# Nanobody designs against a Eubacteriales HTH araC/xylS-type domain-containing protein

Target, an HTH araC/xylS-type domain-containing protein from Eubacteriales (possibly a single domain of it): MQAANTKRLQSVFRYIKNNYTQAIDLKQLADIACLSVGHFCRIFKKLTGRSAIDYITQLRVEKAALLLRQGEYNIKEIAFATGFNDSNYFTRVFKKYKNTAPSEFKKRLAGEDSSHTKEARIM

Starting nanobody (VHH), numbered sequentially along the chain: QVQLQESGGGLVQAGGSLRLSCAASGNIFSINGMGWYRQAPGKERELVASIPSLGFILYADSVKGRFTISRDNAKNTVYLQMNSLKPEDTAVYYCAASTGEEGGLFAFLEEEYNYWGQGTQVTVSS

Modelled complex:
Amino acid sequence: MQAANTKRLQSVFRYIKNNYTQAIDLKQLADIACLSVGHFCRIFKKLTGRSAIDYITQLRVEKAALLLRQGEYNIKEIAFATGFNDSNYFTRVFKKYKNTAPSEFKKRLAGEDSSHTKEARIM
Amino acid sequence: QVQLQESGGGLVQAGGSLRLSCAASGNIFSINGMGWYRQAPGKERELVASIPSLGFILYADSVKGRFTISRDNAKNTVYLQMNSLKPEDTAVYYCAASTGEEGGLFAFLEEEYNYWGQGTQVTVSS
Repeated sequence: MQAANTKRLQSVFRYIKNNYTQAIDLKQLADIACLSVGHFCRIFKKLTGRSAIDYITQLRVEKAALLLRQGEYNIKEIAFATGFNDSNYFTRVFKKYKNTAPSEFKKRLAGEDSSHTKEARIM
Repeated sequence: QVQLQESGGGLVQAGGSLRLSCAASGNIFSINGMGWYRQAPGKERELVASIPSLGFILYADSVKGRFTISRDNAKNTVYLQMNSLKPEDTAVYYCAASTGEEGGLFAFLEEEYNYWGQGTQVTVSS
């Protein structure tokens, strides 16, 4: 079972990558892993340190941040493009993970304008 | 083009420690995640640890608590500190890098890593 947890969840991570902007439920992920929901939740949290729902939500927020840097879309468009069905909920969740509202995040990026910052990645 | 060079492998007794280094060169600004994989003789290559540009660090269960991955962006180098080594840690250790805009978000997927080092041997004697 071992290191196989990482390999067992490869199909789950692949499904999440391809579908995270759409509705995903735990039973679907557990079925892909060929596990009960309870067992899936334990293994996923042990491996990643968070629930599958929190992981997907964080991915959506990080994708939204990338789209905000591009500047092509308004905030409502970004919320729906990243899998949120409610702009107000999107704003609350984005603020939770990025510590600033999406509009302020976009405004701050404009003031900090740097292509190297976008490519250098976090540290 | 990204080039990865591993170093720090070798022979060590069980219970010992090694630190692996992976220096990246070339188009380093395109890198958005790095990780360590290992392959023992007759086994499939497996993830050891990943450190994406975004998200969270991931460890294989077998090394959690004993291995630590870290990054020095100034040197474009990722490290794997391996403590409390066991004979079953014996393998060739490969450094891997992910490029592309979304690659770092999905560093749990092996296919997201498109540059690989040549590997460095770690041998743990009992």

All structures and outcomes were computed by structure prediction, and none was measured in the laboratory.

## 1. Asn32 to Trp and Leu109 to Pro

In the starting nanobody, the first lead, Asn32 in CDR1 had no stable target contact, whereas Leu109 in CDR3 lay against the target's helical Gln10, Phe13, Arg14 and Lys17. Replacing both was expected to hurt severely, and no reliable complex emerged. Proline may have removed useful packing and constrained the loop, although the bulky tryptophan could also have contributed.

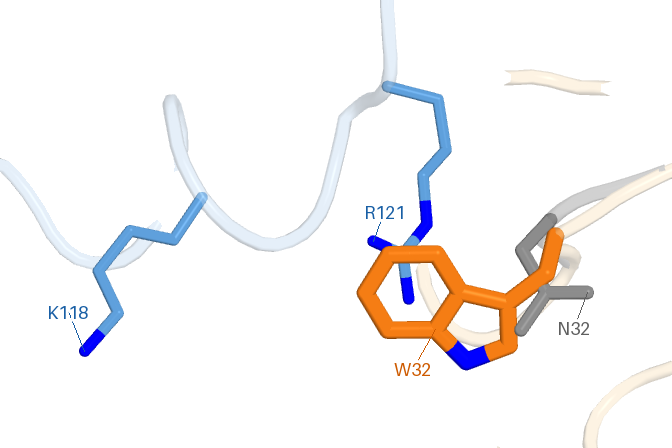
Asn32 to Trp is overlaid on the earlier pose near target Lys118 and Arg121, with the old side chain gray, the new one orange and target residues blue. Here and below, any dashes link polar atoms that lie close in one sampled model; the discussion ignores those that don't recur across predictions.

## 2. Ser53 to Pro and Glu102 to His

Ser53 in CDR2 made no lasting contact, and Glu102 in CDR3 formed a salt bridge with target Lys63. These replacements were expected to hurt relative to the current lead. Neither new residue engaged the target. The pose shifted, and binder Glu101 took over the bridge, but binder Phe108 lost its backbone hydrogen bond to target Gln10. Either replacement could have disturbed the fit.

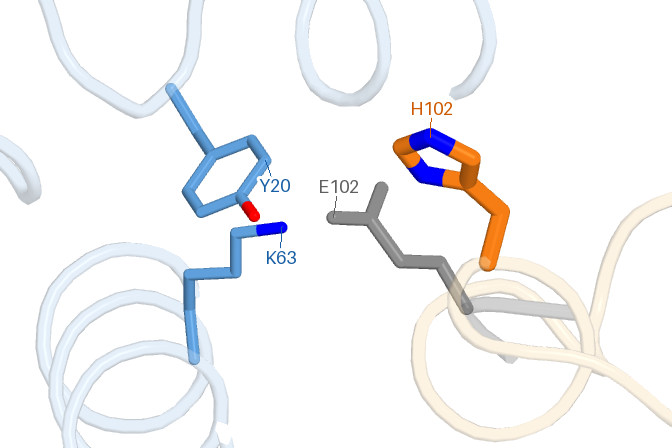
Glu102 to His is shown with target Tyr20 and Lys63.

## 3. Phe56 to Ile and Leu109 to Phe

Phe56 in CDR2 rested against target Arg50, Tyr55 and Gln58, while binder Leu109 covered the patch around target Phe13. The design was expected to hurt greatly and yielded no dependable pose. Both positions stayed hydrophobic, suggesting that shape mattered at one or both.

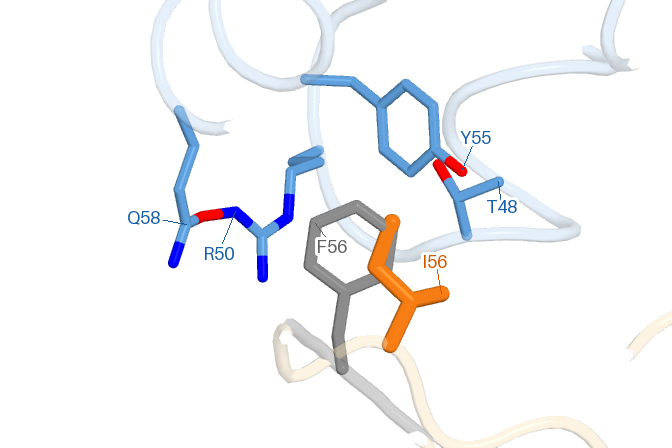
Phe56 to Ile is shown with target Thr48, Arg50, Tyr55 and Gln58.

## 4. Phe29 to Arg and Leu105 to Phe

Phe29 in CDR1 had no consistent contact, and Leu105 in CDR3 touched target Glu62. The pair was expected to make little difference. In a shifted pose, Arg29 reached target Glu119, while Phe105 spread over target Tyr55, Gln58, Leu59 and Glu62 and made a backbone hydrogen bond to Tyr55. Binder Phe106, Phe108 and Leu109 each lost some packing, which may have offset these gains.

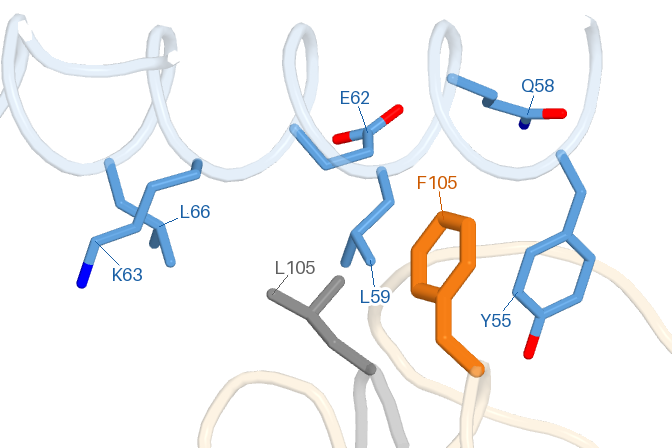
Leu105 to Phe is shown with target Tyr55, Gln58, Leu59, Glu62, Lys63 and Leu66.

## 5. Tyr59 to Leu

Tyr59 in CDR2 only grazed target Leu47. Its replacement was expected to be about neutral. Leucine brushed target Thr48 instead, consistent with a peripheral position that did not need an aromatic ring.

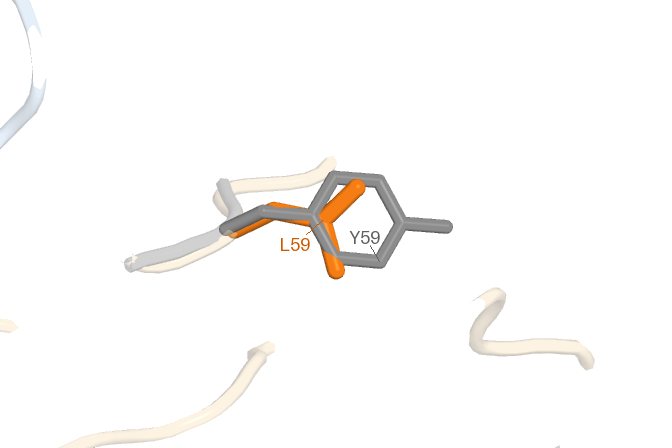
Tyr59 to Leu is shown with the old binder overlaid on the new pose and no target residue near enough to draw.

## 6. Asn32 to Asp and Leu54 to Trp

Binder Asn32 lacked a stable partner, and Leu54 in CDR2 lightly touched target Glu62. Replacing them was expected neither to help nor to hurt appreciably. Asp32 remained unengaged, while Trp54 lay against target Glu62 and Leu66 in a shifted pose. There appeared to be room for the larger ring, but no net benefit.

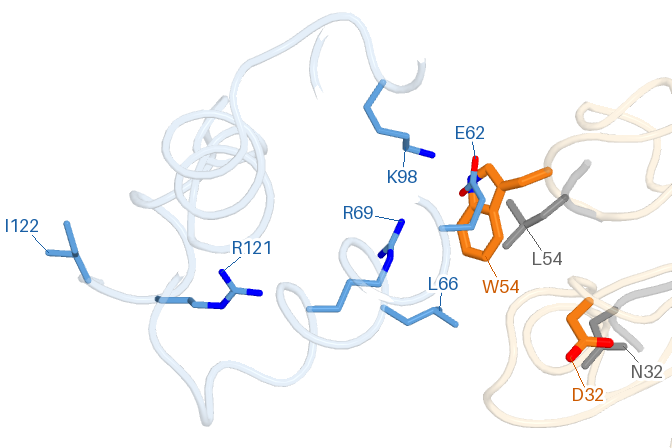
Leu54 to Trp and Asn32 to Asp are shown with target Glu62, Leu66, Arg69, Lys98, Arg121 and Ile122.

## 7. Gly100 to Glu

Gly100 in CDR3 had no persistent target contact. This replacement was expected to help, and the design became the current lead. Glu100 had no persistent contact either, so direct interactions did not explain the gain. Glutamate may have reduced loop flexibility or complemented the target's basic surface from a distance.

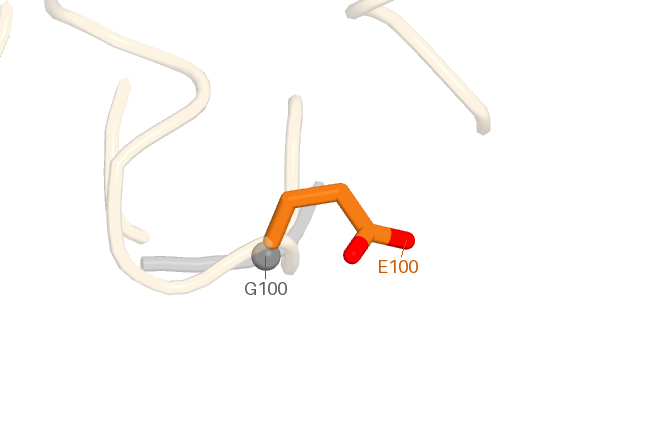
Gly100 to Glu is shown with no target residue near enough to draw.

## 8. Phe29 to Arg

In the current lead, binder Phe29 touched Lys118 in the target's C-terminal tail. Arginine here was expected to change little. It contacted both Lys118 and Glu119, and binder Ser53 and Arg71 also reached the tail, while framework Glu44 gained a salt bridge to target Lys7. Extra tail contacts apparently carried little weight.

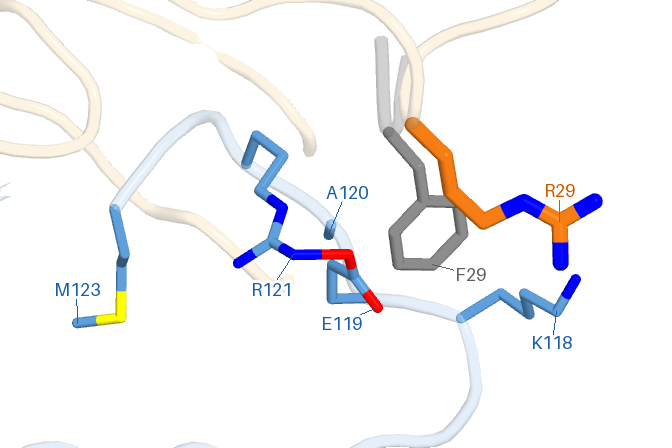
Phe29 to Arg is shown with target Lys118, Glu119, Ala120, Arg121 and Met123.

## 9. Glu111 to Phe

Glu111 in CDR3 formed a salt bridge with target Arg14. The replacement was expected to hurt severely, leaving no credible docked arrangement. Phenylalanine could not pair with the arginine's positive charge, so losing the acid was a likely cause, perhaps compounded by the ring's bulk.

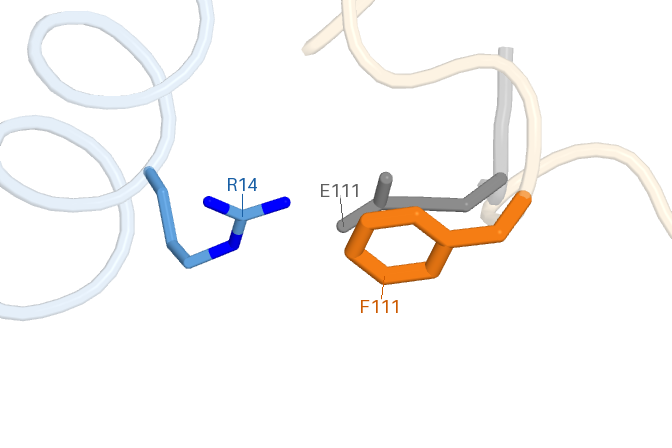
Glu111 to Phe is shown with target Arg14.

## 10. Gly55 to Asp and Leu109 to Pro

The backbone of Gly55 in CDR2 hydrogen-bonded to target Glu62, and binder Leu109 contacted target Phe13, Arg14 and Lys17. Together the replacements were expected to hurt substantially. Asp55 formed a salt bridge with target Lys98, but Pro109 retained only Phe13, and neighboring Phe108 lost its backbone hydrogen bond to target Gln10. As in design 1, proline was a plausible cause, though it was not tested alone.

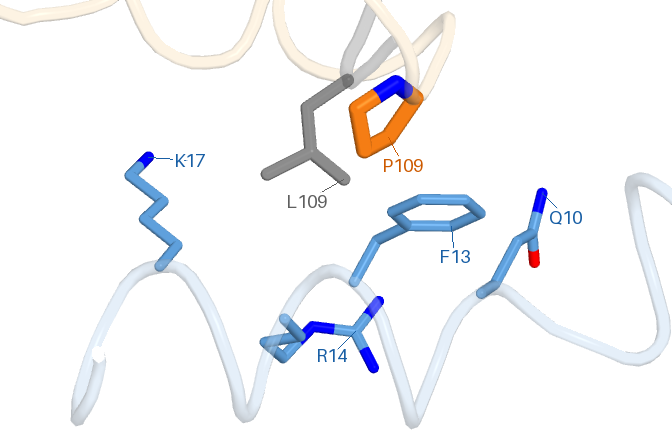
Leu109 to Pro is shown with target Gln10, Phe13, Arg14 and Lys17.

## 11. Leu105 to Phe and Leu109 to Ile

Binder Leu105 touched target Glu62, and binder Leu109 spanned target Phe13, Arg14 and Lys17. This combination was expected to hurt heavily. Phe105 made the same contacts as in design 4, whereas Ile109 no longer reached Lys17. The pose moved, and binder Leu54 lost target Leu66 and Arg69. Because Phe105 had been tolerated in an earlier background, isoleucine, which branches closer to the backbone than leucine, was the likelier cause.

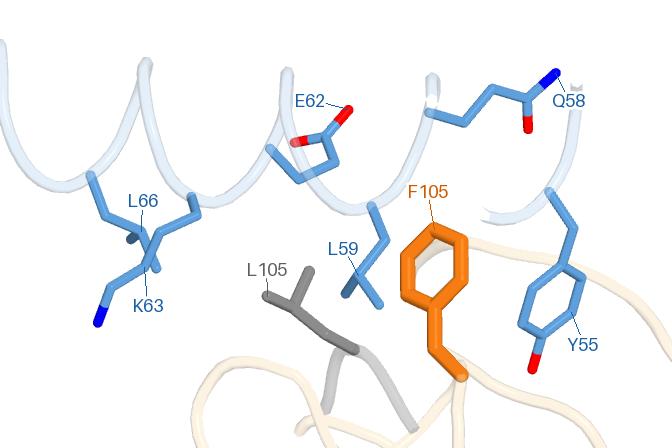
Leu105 to Phe is shown with target Tyr55, Gln58, Leu59, Glu62, Lys63 and Leu66.

## 12. Glu110 to Leu and Glu111 to Asp

In CDR3, Glu110 made only marginal contact with target Gln10, and Glu111 paired with target Arg14. The two replacements were expected to help, and both joined Glu100 in the current lead. Leu110 had no stable contact, but Asp111 kept the salt bridge, and binder Glu112 gained one to the same arginine. The shorter acid may have let the loop fit more closely around Arg14, although the replacements' effects could not be separated.

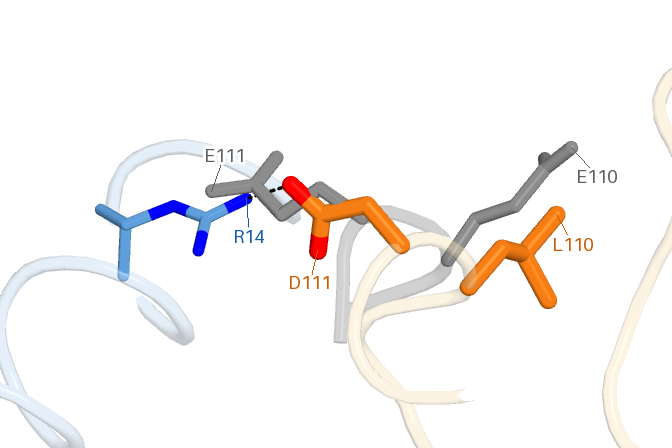
Glu111 to Asp and Glu110 to Leu are shown with target Arg14.

## 13. Phe56 to Ile and Ala107 to Leu

Binder Phe56 lay against target Arg50, Gln58, Leu59 and Glu62, while Ala107 in CDR3 had no lasting contact. The design was expected to hurt greatly. In an altered pose, Ile56 touched target Arg50, Tyr55 and Gln58, and Leu107 found no partner. Binder Phe108 lost target Thr48 and Tyr55, and binder Glu112 lost its bridge to target Arg14. Together with design 3, this suggested that the flat ring at 56 mattered, though Leu107 might also have distorted CDR3.

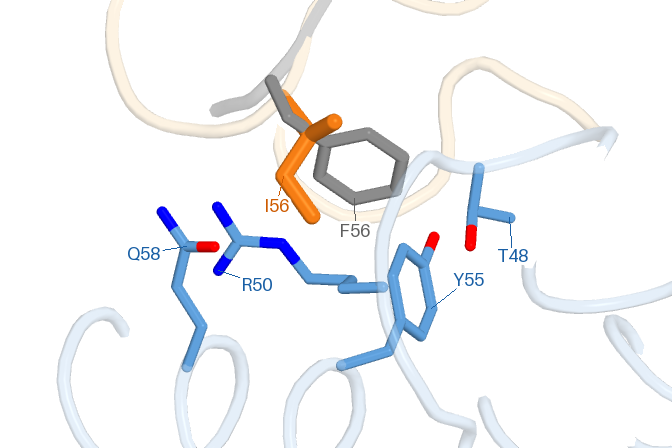
Phe56 to Ile is shown with target Thr48, Arg50, Tyr55 and Gln58, with the old binder overlaid on the new pose.

## 14. Glu102 to Gly and Asn114 to Asp

In CDR3, Glu102 formed a salt bridge with target Lys63 and touched target Leu66, whereas Asn114 had no stable contact. Replacing both was expected to help, making this design the current lead. Neither new residue engaged the target. However, binder Glu100 gained a salt bridge to target Lys17, and framework Asp61 formed a backbone-to-backbone hydrogen bond with target Leu47, while some contacts elsewhere disappeared. Glycine may have let the loop resettle, or aspartate may have improved charge complementarity. The bridge from position 102 appeared dispensable.

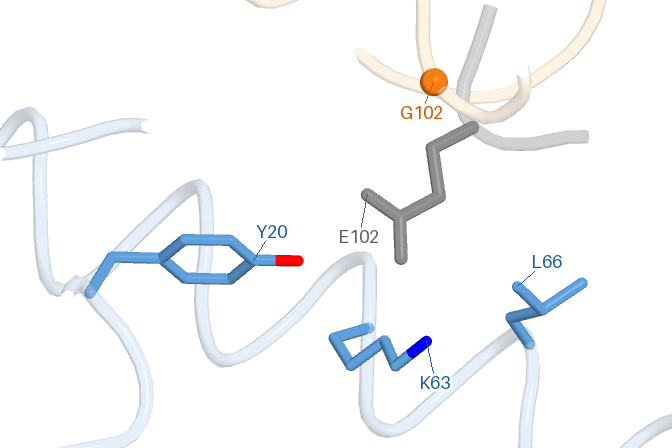
Glu102 to Gly is shown with target Tyr20, Lys63 and Leu66.

## 15. Leu110 to Phe

In the current lead, binder Leu110 sat against target Thr6 and Gln10, with a backbone hydrogen bond to Gln10. Phenylalanine was expected to hurt severely, and the complex could no longer be reliably modelled. The rigid ring was probably too large to fit beside this helix.

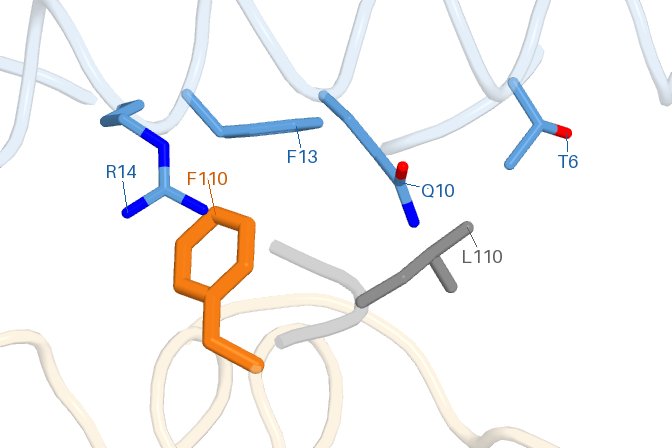
Leu110 to Phe is shown with target Thr6, Gln10, Phe13 and Arg14.

## 16. Gly55 to Thr

Binder Gly55 made glancing contact with target Glu62. Threonine was expected to have little net effect. It hydrogen-bonded to target Lys98, and the shifted nanobody gained backbone hydrogen bonds to the target's tail. These gains may have been cancelled by lost contacts between binder Glu100 and target Lys17, and between binder Phe56 and Leu105 and target Tyr55.

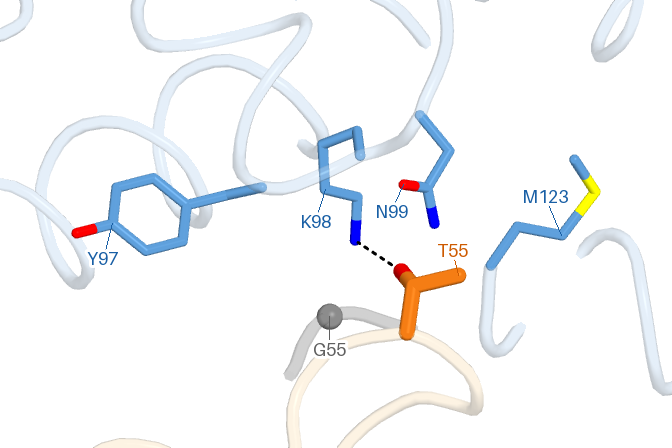
Gly55 to Thr is shown with target Tyr97, Lys98, Asn99 and Met123, with the old binder overlaid on the new pose.

## 17. Ile57 to Glu and Leu110 to Ala

Ile57 in CDR2 skimmed target Arg50, and binder Leu110 contacted target Thr6 and Gln10. The pair was expected to hurt. Glu57 made a backbone hydrogen bond to Arg50, and binder Glu101 gained a salt bridge to target Lys63, but Ala110 kept only a faint contact with Gln10. Alanine was perhaps too small to hold this part of the loop against the helix, although Glu57 could have shared responsibility.

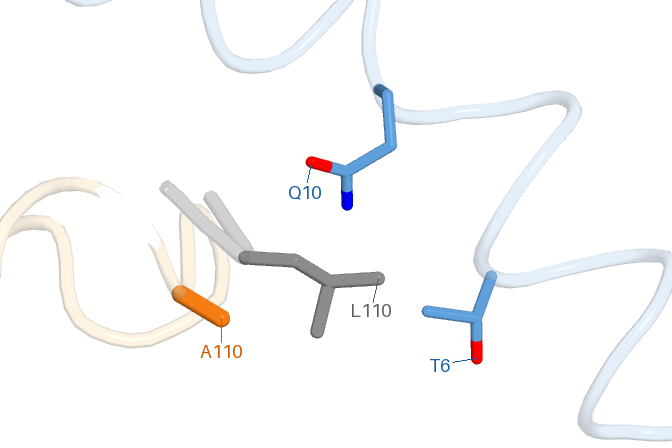
Leu110 to Ala is shown with target Thr6 and Gln10.

## Final design and target preferences

Design 14 was the best overall, carrying Gly100 to Glu, Glu102 to Gly, Glu110 to Leu, Glu111 to Asp and Asn114 to Asp, all in CDR3. These were together expected to help greatly relative to the start, and the predicted interface was confident.

Final nanobody: QVQLQESGGGLVQAGGSLRLSCAASGNIFSINGMGWYRQAPGKERELVASIPSLGFILYADSVKGRFTISRDNAKNTVYLQMNSLKPEDTAVYYCAASTEEGGGLFAFLLDEYDYWGQGTQVTVSS

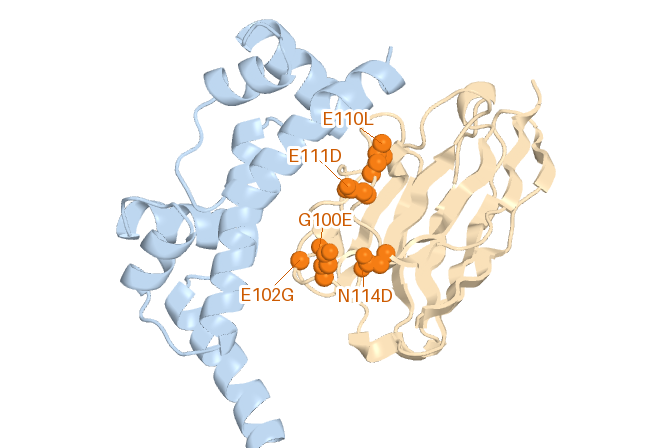
The whole final complex is shown with the target pale blue, the binder pale orange and side chains that differ from the start as orange spheres.

The predictions favored a CDR3 that set hydrophobic side chains against the target's helices and acids beside its basic residues. Binder Phe106 contacted target Lys17, Tyr20 and Leu59, and binder Phe108 contacted target Phe13, Leu47 and Thr48, though neither was varied. Leucine was preferred at binder position 109, over target Phe13, Arg14 and Lys17, and at 110, beside target Thr6 and Gln10. Binder Asp111 paired with target Arg14, and binder Glu100 and Glu112 with target Lys17. In CDR2, the predictions favored keeping Phe56 across the target surface from Arg50 to Glu62.

The modelled outcomes argued against phenylalanine at binder positions 110 and 111. Less directly, because other replacements accompanied them, they also argued against proline, phenylalanine or isoleucine at 109, isoleucine at 56 and alanine at 110. Extra contacts with the target's tail brought no clear predicted benefit, so the priority was to preserve the shape and charge of CDR3 along the target helix from Thr6 to Lys17.